The starting design is an 88-residue minibinder with two helices, set against a porin family protein from Tsuneonella. The binding effects described here are plausible, but they and the structures behind them are computed, not measured.

The target sequence is: MIKQCTYLAACLAAAWAGSANAQEVRFPGLRIEAVGGLDITGAKLAYEDTAFPADNFAVTEDTNGAVFGFGIGYDAPIGQGTYVGIEGGYEWSDNERCEAVYGGDSACFSLKRNYFVGVRGGGRLSSAALAYGGIAYVNGKGEVSYSDPAAPGDNFAYSDNRGGYRVSLGVEQRLGKNVYGKIEYRYTDYADYTYTSGTETATLSFDRNQVIAGVGMRF

The starting binder sequence is: KSLKELKKEMKQEVQEKREVVRYYRNKEDRIKFKLAKAGKKDKELRKKLKAQLAVVEEKLAAARYAFFKALVPFLLVSGMKDDEEEQQ

Predicted complex (target, then binder):
């Protein structure tokens, strides 16, 4: 049984190596994909007062939402079933938080579109599966809006961009001749906000954790 | 300083910046009203009012930006709780 399985595995591996090497000597260049998943945005406030260190504290708050997006990439083989590539894309989230300033009014912070550009590298786990990791630059657009029904002339919306860095890990699975699926975890860290007054410092840190499923095509 | 005190100060900052926006927006409205009432032949008055309006609009833009900057930390910390509150 084991010897027959060994011979069969060797024959299959030889056939896959011959056919895969002929068809996959160079990992296909272009891919496109669509993704969706969970988006967990975390905020951390760290407060320090050098005059009263016993008052130092840190707290964290998470906000959940969905994320959707698409991407494009180009991968090249670097030998022995490994590859490197570049990728970019963008995503949307429905993550939003609102609070009253006076009562009867509303101020809201909304996460809008993100763009990313980065690189990834990985290797085959099997004839049909790849493991990969990546790093990327991310540029996120946040919008702050204010509305007051008692004074509509004071309403406004303002948006700004904030850069960040992303690390990712994932597994890609062949689903058909030119079609793949993936599961990916993403961690994004954005630039801190720092407020200083006298001996006091408040640092607001902002990150995102995403669990992503996607489908794509290779060309 | 406690988390509650910090939240209160951030809220006060937001409220102060909102009042500055209201002040300059009302000032802008008053100048626009005067400009709308000025006749075509009041060339020197219209020139003066347009110069005043340009200054007020610059101040209003700065006030709106300051209000936006204060809103960001306020909105992000609004849902945070002490560790003791979360353990319930």
């Amino acid at each position: 049984m084991i010897k027959q399985c060994t011979y069969l595995a060797a024959c299959l591996a030889a056939a896959w190596a011959g056919s895969a090497n002929a068809q996959e000597v160079r990992f296909p260049g272009l891919r496109i994909e669509a993704v969706g998943g969970l988006d967990i945005t975390g905020a951390k406030l760290a407060y320090e007062d050098t005059a009263f260190p016993a008052d130092n504290f840190a707290v964290t708050e998470d906000t959940n939402g969905a994320v959707f997006g698409f991407g494009i990439g180009y991968d090249a083989p670097i030998g022995q079933g490994t590859y490197v590539g570049i990728e970019g894309g963008y995503e949307w989230s429905d993550n939003e938080r609102c609070e009253a300033v006076y009562g009867g009014d509303s101020a809201c912070f909304s996460l809008k579109r993100n763009y990313f550009v980065g690189v990834r590298g990985g290797g085959r786990l099997s004839s049909a599966a790849l493991a990969y990791g990546g790093i990327a630059y991310v540029n996120g657009k946040g919008e702050v809006s204010y509305s007051d029904p008692a004074a509509p002339g004071d309403n406004f919306a303002y948006s700004d961009n904030r850069g960040g860095y992303r690390v990712s890990l994932g597994v890609e699975q062949r689903l058909g001749k030119n079609v793949y699926g993936k599961i990916e975890y993403r961690y994004t860290d954005y630039a801190d906000y720092t407020y200083t007054s006298g001996t006091e410092t408040a640092t607001l840190s902002f990150d995102r954790n995403q669990v992503i499923a996607g489908v794509g095509m290779r060309f | 300083k406690s988390l509650k005190e910090l939240k209160k100060e951030m809220k006060q900052e937001v409220q102060e910046k909102r009042e500055v926006v209201r002040y300059y927006r009302n000032k802008e409205d008053r100048i626009k009203f005067k400009l709308a009432k000025a006749g075509k032949k009041d060339k020197e008055l219209r020139k003066k009012l347009k110069a005043q309006l340009a200054v007020v609009e610059e101040k209003l833009a700065a006030a709106r930006y300051a209000f936006f900057k204060a809103l960001v930390p306020f909105l992000l910390v609004s849902g945070m709780k002490d560790d003791e509150e979360e353990q319930q």

The binder's first helix runs past the target's Val101 and Tyr102, and its Arg18 and Arg25 pair with the target's Asp154. The second helix lays mostly hydrophobic side chains across the target's strands, including Phe109, Val144, Tyr146, Phe156 and Tyr158. Each variant is compared with the reference, the best design up to that point, which is initially this one.

We begin with methionine in place of Lys1 and isoleucine in place of Leu76; the binder is predicted to underperform the reference. At the binder's tip, Lys1 touches the target's Tyr47, makes a backbone hydrogen bond to Asp55 and forms a salt bridge with Glu200. Leu76, in the second helix, rests on the target's Phe109 and Leu204. Methionine removes a charge and isoleucine branches closer to the backbone, but the variant has no reliable pose to show which matters.

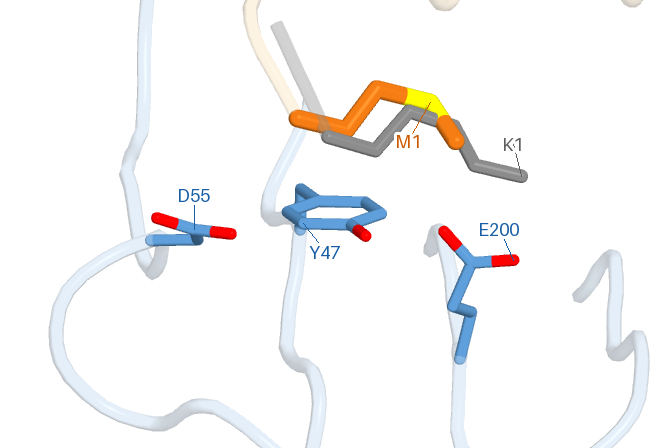
Methionine in place of Lys1 near the target's Tyr47, Asp55 and Glu200, with the old side chain gray, the new one orange and target residues blue. Only one of the repeated predictions is pictured each time, with dashes for its possible hydrogen bonds; some don't hold up in repeat predictions, and the text doesn't count them.

The binder with proline in place of Lys1 is expected to underperform the reference. Its placement on the target is uncertain. Like methionine, proline cannot form the salt bridge to Glu200, which may be the cost in this design.

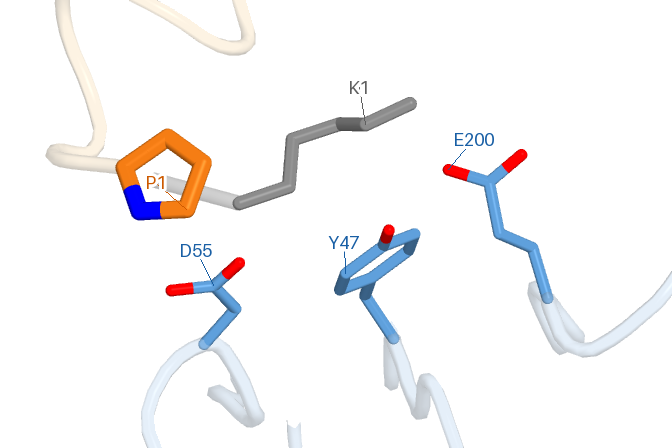
Proline in place of Lys1, with the target's Tyr47, Asp55 and Glu200.

From what the model says, leucine in place of Phe68 with glutamine in place of Leu71 likely diminishes binding. Both original side chains lie on the target's Val144, and Phe68 also reaches Tyr158 and Asp160. No dependable pose emerges. Shrinking one side chain and making the other polar could weaken this largely hydrophobic patch.

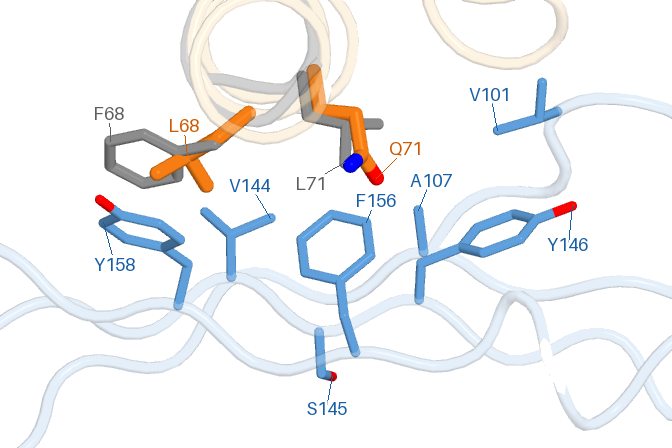
Leucine in place of Phe68 and glutamine in place of Leu71, laid onto the earlier pose near the target's Val144, Phe156 and Tyr158.

Next come alanine in place of Leu3 and phenylalanine in place of Leu76; the binder is predicted to fall below the reference. Leu3, early in the first helix, covers the target's Phe57 and Val59. Alanine may be too short there, or phenylalanine too bulky beside the target's Phe109 and Leu204. The pose is too uncertain to tell.

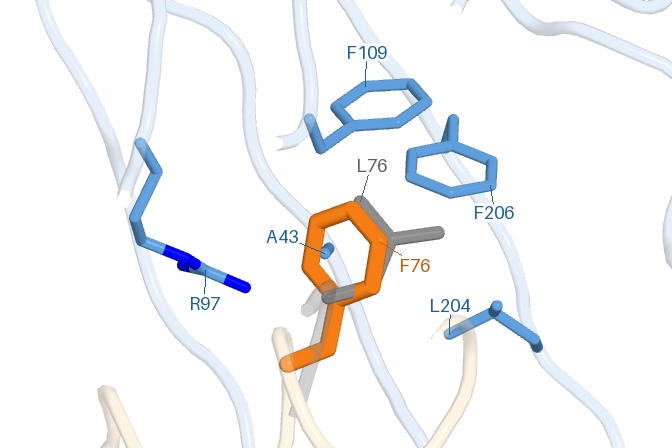
Phenylalanine in place of Leu76, with the target's Phe109, Leu204 and Phe206.

The binder with leucine in place of Phe68 and alanine in place of Glu86 is computed to underperform the reference. Again the model cannot place it with confidence. Glu86, in the binder's tail, has no steady target contact, so suspicion falls on position 68, though that change is not isolated.

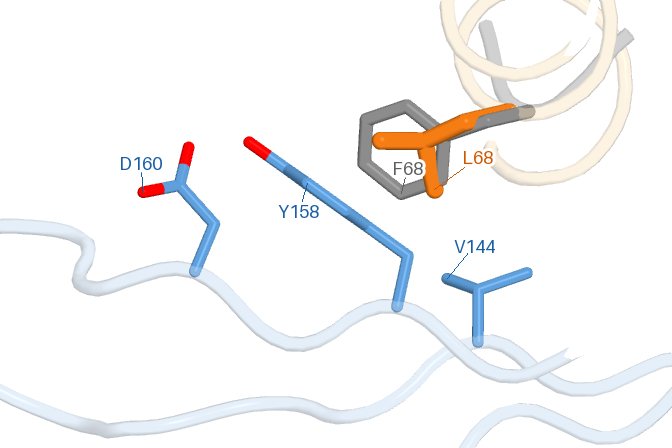
Leucine in place of Phe68, with the target's Val144, Tyr158 and Asp160.

According to the model, leucine in place of Phe67 with isoleucine in place of Leu76 likely weakens binding. Phe67, in the second helix, nestles against the target's aromatic Tyr146 and Phe156. Both replacements stay hydrophobic, yet the pose becomes unreliable, suggesting that shape matters at one or both sites.

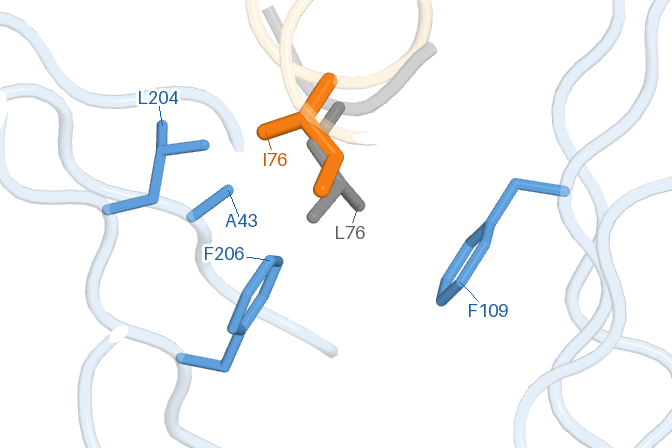
Isoleucine in place of Leu76, with the target's Ala43, Phe109 and Leu204.

We assess isoleucine in place of Phe67 alone; the binder is predicted to underperform the reference. There is no trustworthy pose, but a short, branched side chain probably cannot cover the target's Tyr146 and Phe156 as the ring does.

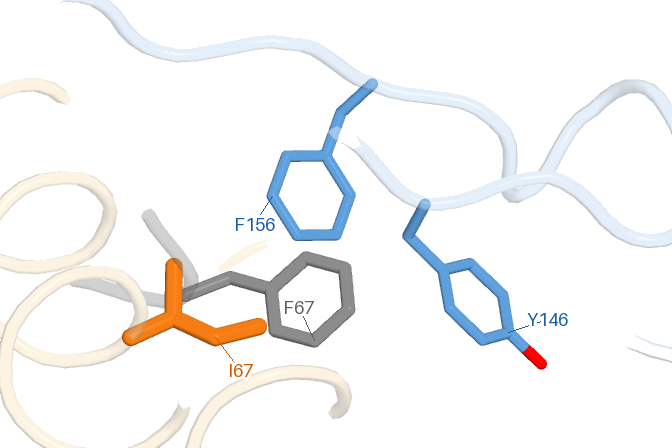
Isoleucine in place of Phe67, with the target's Tyr146 and Phe156.

The binder with glutamine in place of Arg18 is expected to roughly match the reference. Arg18 leans on the target's Tyr102, hydrogen-bonds to Tyr146 and forms salt bridges with Asp148 and Asp154. The neutral glutamine instead hydrogen-bonds to the target's Tyr47 and Glu200, because the binder sits differently. A tie in another pose does not show that arginine is dispensable in the original one, and the reference keeps it.

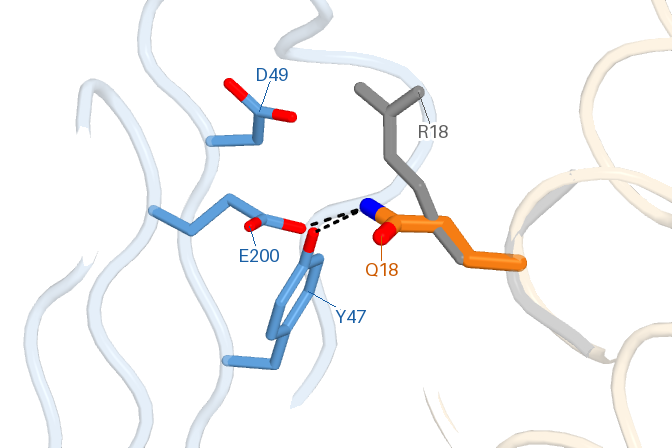
Glutamine in place of Arg18, with the old binder laid onto the new pose near the target's Tyr47, Asp49 and Glu200.

From what the model says, alanine in place of Val14 likely enhances binding. Val14, in the first helix, presses on the target's Val101, which alanine only grazes. Meanwhile the binder's Phe74 gains contact with Val101, and its Arg64 hydrogen-bonds to the backbone of the target's Gly153. The binder's Tyr65 and Pro73 lose touch with the target's Tyr158 and Tyr195, respectively. The smaller side chain may let the helices settle more favorably. This variant becomes the reference.

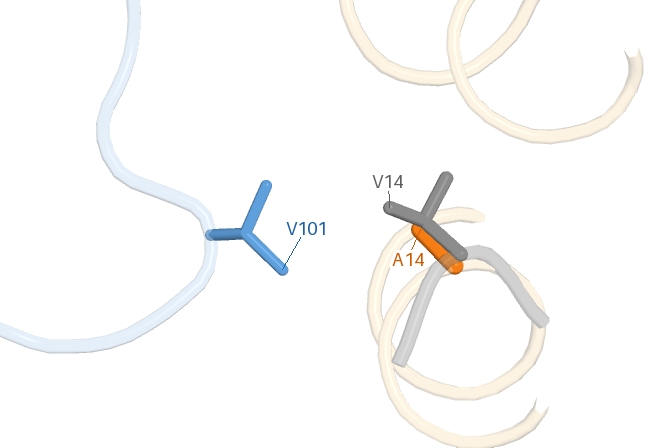
Alanine in place of Val14, with the target's Val101.

We then assess phenylalanine in place of Leu75; the binder is predicted to fall far below the reference. Leu75, in the second helix, fits among the target's Glu99, Ala107, Cys108 and Phe109. The variant has no reliable pose, plausibly because a rigid ring is too large for that space.

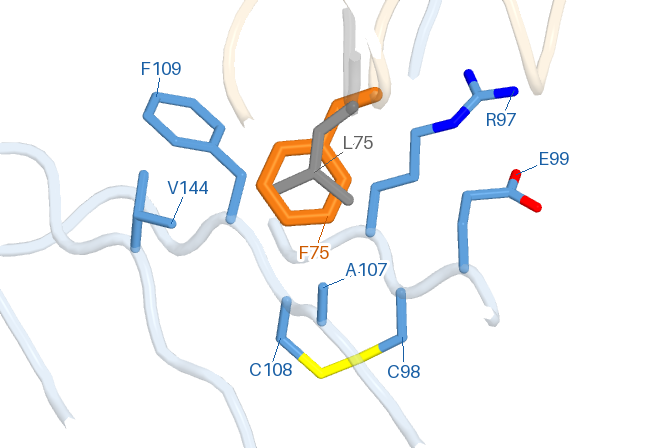
Phenylalanine in place of Leu75, with the target's Glu99, Ala107, Cys108 and Phe109.

The binder with lysine in place of Arg64 and methionine in place of Phe68 is predicted to outbind the reference by a wide margin. Lysine keeps the hydrogen bond to the backbone of the target's Gly153, adds one to the backbone of Asn155, and lies along Asp154 and Phe156 instead of Tyr158. Methionine retains the target's Val144 and Tyr158 and also reaches Phe156, while the binder's Tyr65 regains Tyr158. An unbranched, flexible chain may follow this surface better than phenylalanine or leucine, but the credit cannot be divided. Both changes carry forward.

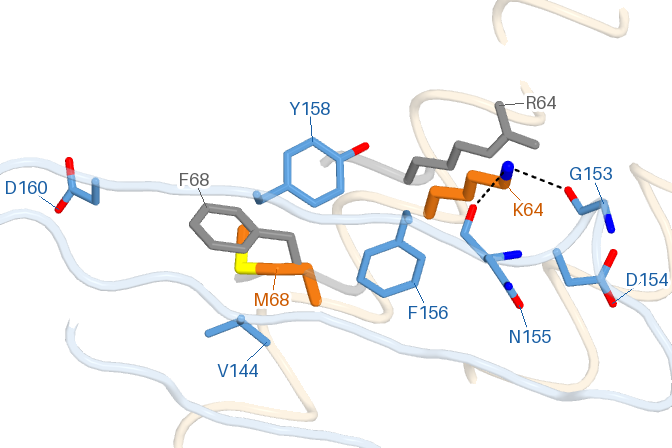
Lysine in place of Arg64 and methionine in place of Phe68, with the target's Val144, Gly153, Asn155, Phe156 and Tyr158.

By the model's account, proline in place of Lys1 with leucine in place of Gln15 likely has little effect on binding. In this reference Lys1 has no steady contact, which may be why proline, now touching the target's Phe57, is tolerated. Leucine, in the first helix, trades glutamine's hydrogen bond to the backbone of the target's Val101 for nonpolar contact with that residue, and still meets Tyr102. The binder's Leu71 gains the target's Tyr146, but Arg18 loses its packing there and its salt bridge to Asp154. Gains and losses may cancel, and neither change is kept.

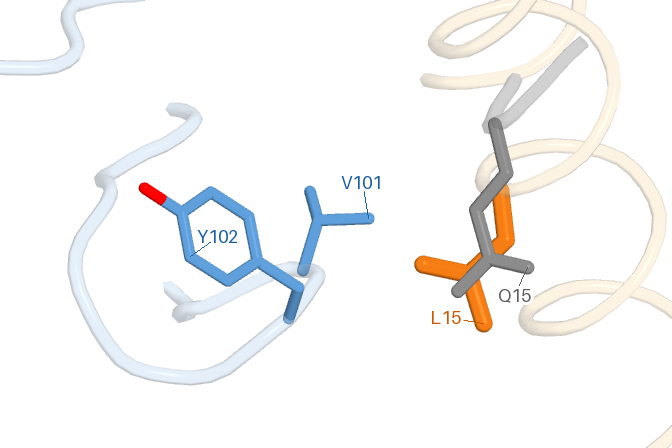
Leucine in place of Gln15, with the target's Val101 and Tyr102.

Now we assess valine in place of Ala38, methionine in place of Phe67 and glutamine in place of Met80; the binder is predicted to outperform the reference. Position 38, in a loop, makes no steady target contact either way. Methionine at 67 keeps the target's Tyr146 and Phe156, perhaps through a reach that isoleucine and leucine lack. Just past the second helix, Met80 merely rests on the target's Val59 and Glu61, whereas glutamine hydrogen-bonds to Glu61 and the backbone of Thr60. The binder's Tyr65 adds a backbone hydrogen bond to the target's Tyr158, and its Val77 meets Val59. An amide seems well suited to the polar groups near position 80, but no change is isolated. All three enter the reference.

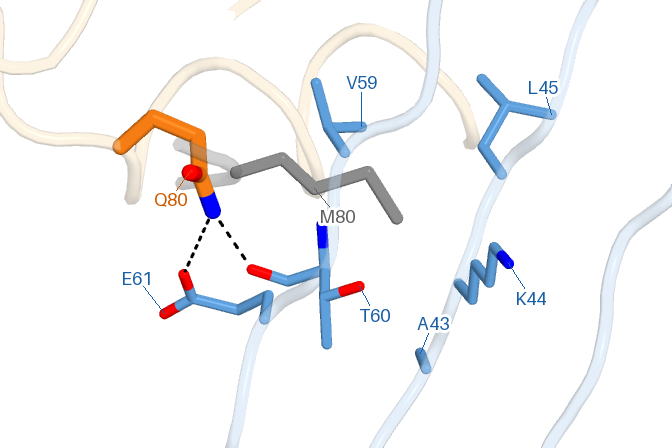
Glutamine in place of Met80, with the target's Val59, Thr60 and Glu61.

The binder with phenylalanine in place of Lys11 and lysine in place of Arg25 is expected to underperform the reference badly. Both sit in the first helix: Lys11 just brushes the target's Val101, while Arg25 hydrogen-bonds to the backbone of Gly153 and lies against Asp154. The variant cannot be placed reliably. The ring may crowd Val101, or lysine may lack arginine's reach and hydrogen-bonding geometry.

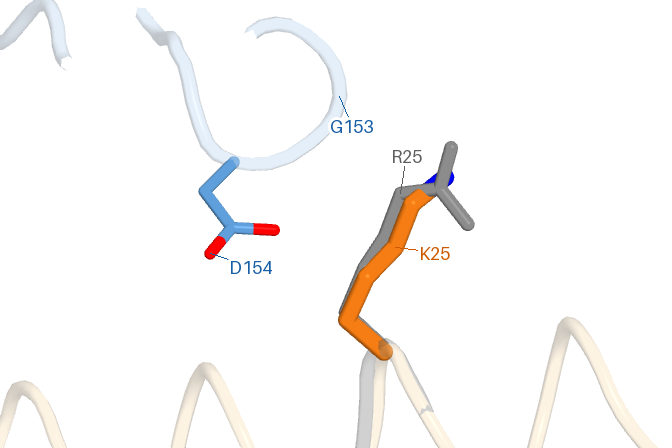
Lysine in place of Arg25, laid onto the earlier pose beside the target's Gly153 and Asp154.

From what the model says, proline in place of Lys1 with glutamate in place of Ala36 likely leaves binding about the same. Proline touches the target's Asp55 and Phe57, where lysine has no steady contact, yet brings no evident gain. Position 36, in the first helix, has no steady target contact before or after. Neither change is kept.

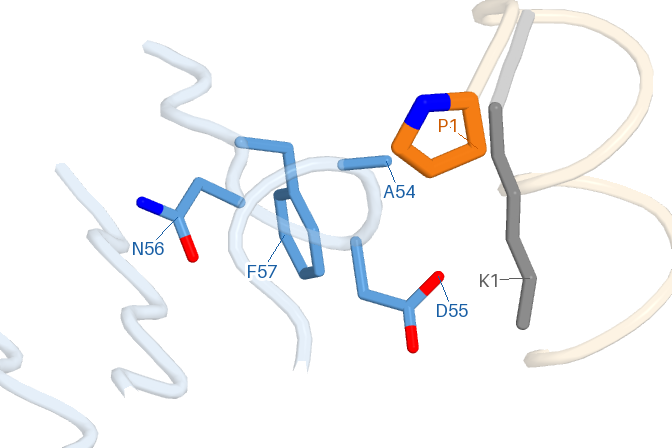
Proline in place of Lys1, with the target's Asp55 and Phe57.

The best design overall carries Ala14, Val38, Lys64, Met67, Met68 and Gln80. It has a confidently modelled interface and is predicted to bind far better than the start.

Its sequence is: KSLKELKKEMKQEAQEKREVVRYYRNKEDRIKFKLAKVGKKDKELRKKLKAQLAVVEEKLAAAKYAMMKALVPFLLVSGQKDDEEEQQ

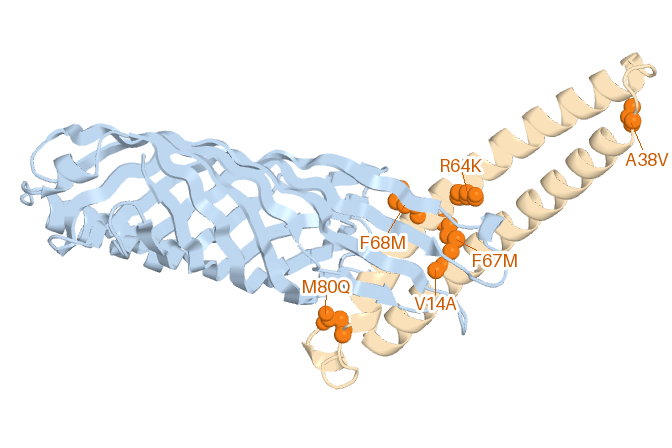
The final complex, with the target pale blue, the binder pale orange and side chains that differ from the start as orange spheres.

For this target, the predictions favor a hydrophobic second helix bordered by polar contacts. Methionines at binder positions 67 and 68, with Leu71, cover the target's Val144, Tyr146, Phe156 and Tyr158, though both methionines arrive alongside other changes. Leucine suits position 75, against the target's Ala107 to Phe109, and a small residue suits position 14, leaving Val101 room to meet the binder's Phe74. At the borders, the favored design uses Arg18, Arg25 and Lys64 around the target's Gly153 to Asn155, Gln15 and Glu19 at Val101 and Tyr102, and Gln80 at Thr60 and Glu61.

The predictions argue most directly against phenylalanine at 75 and isoleucine at 67. Leucine at 67 or 68, isoleucine or phenylalanine at 76, and phenylalanine at 11 with lysine at 25 also warrant caution, though each appears only in combination.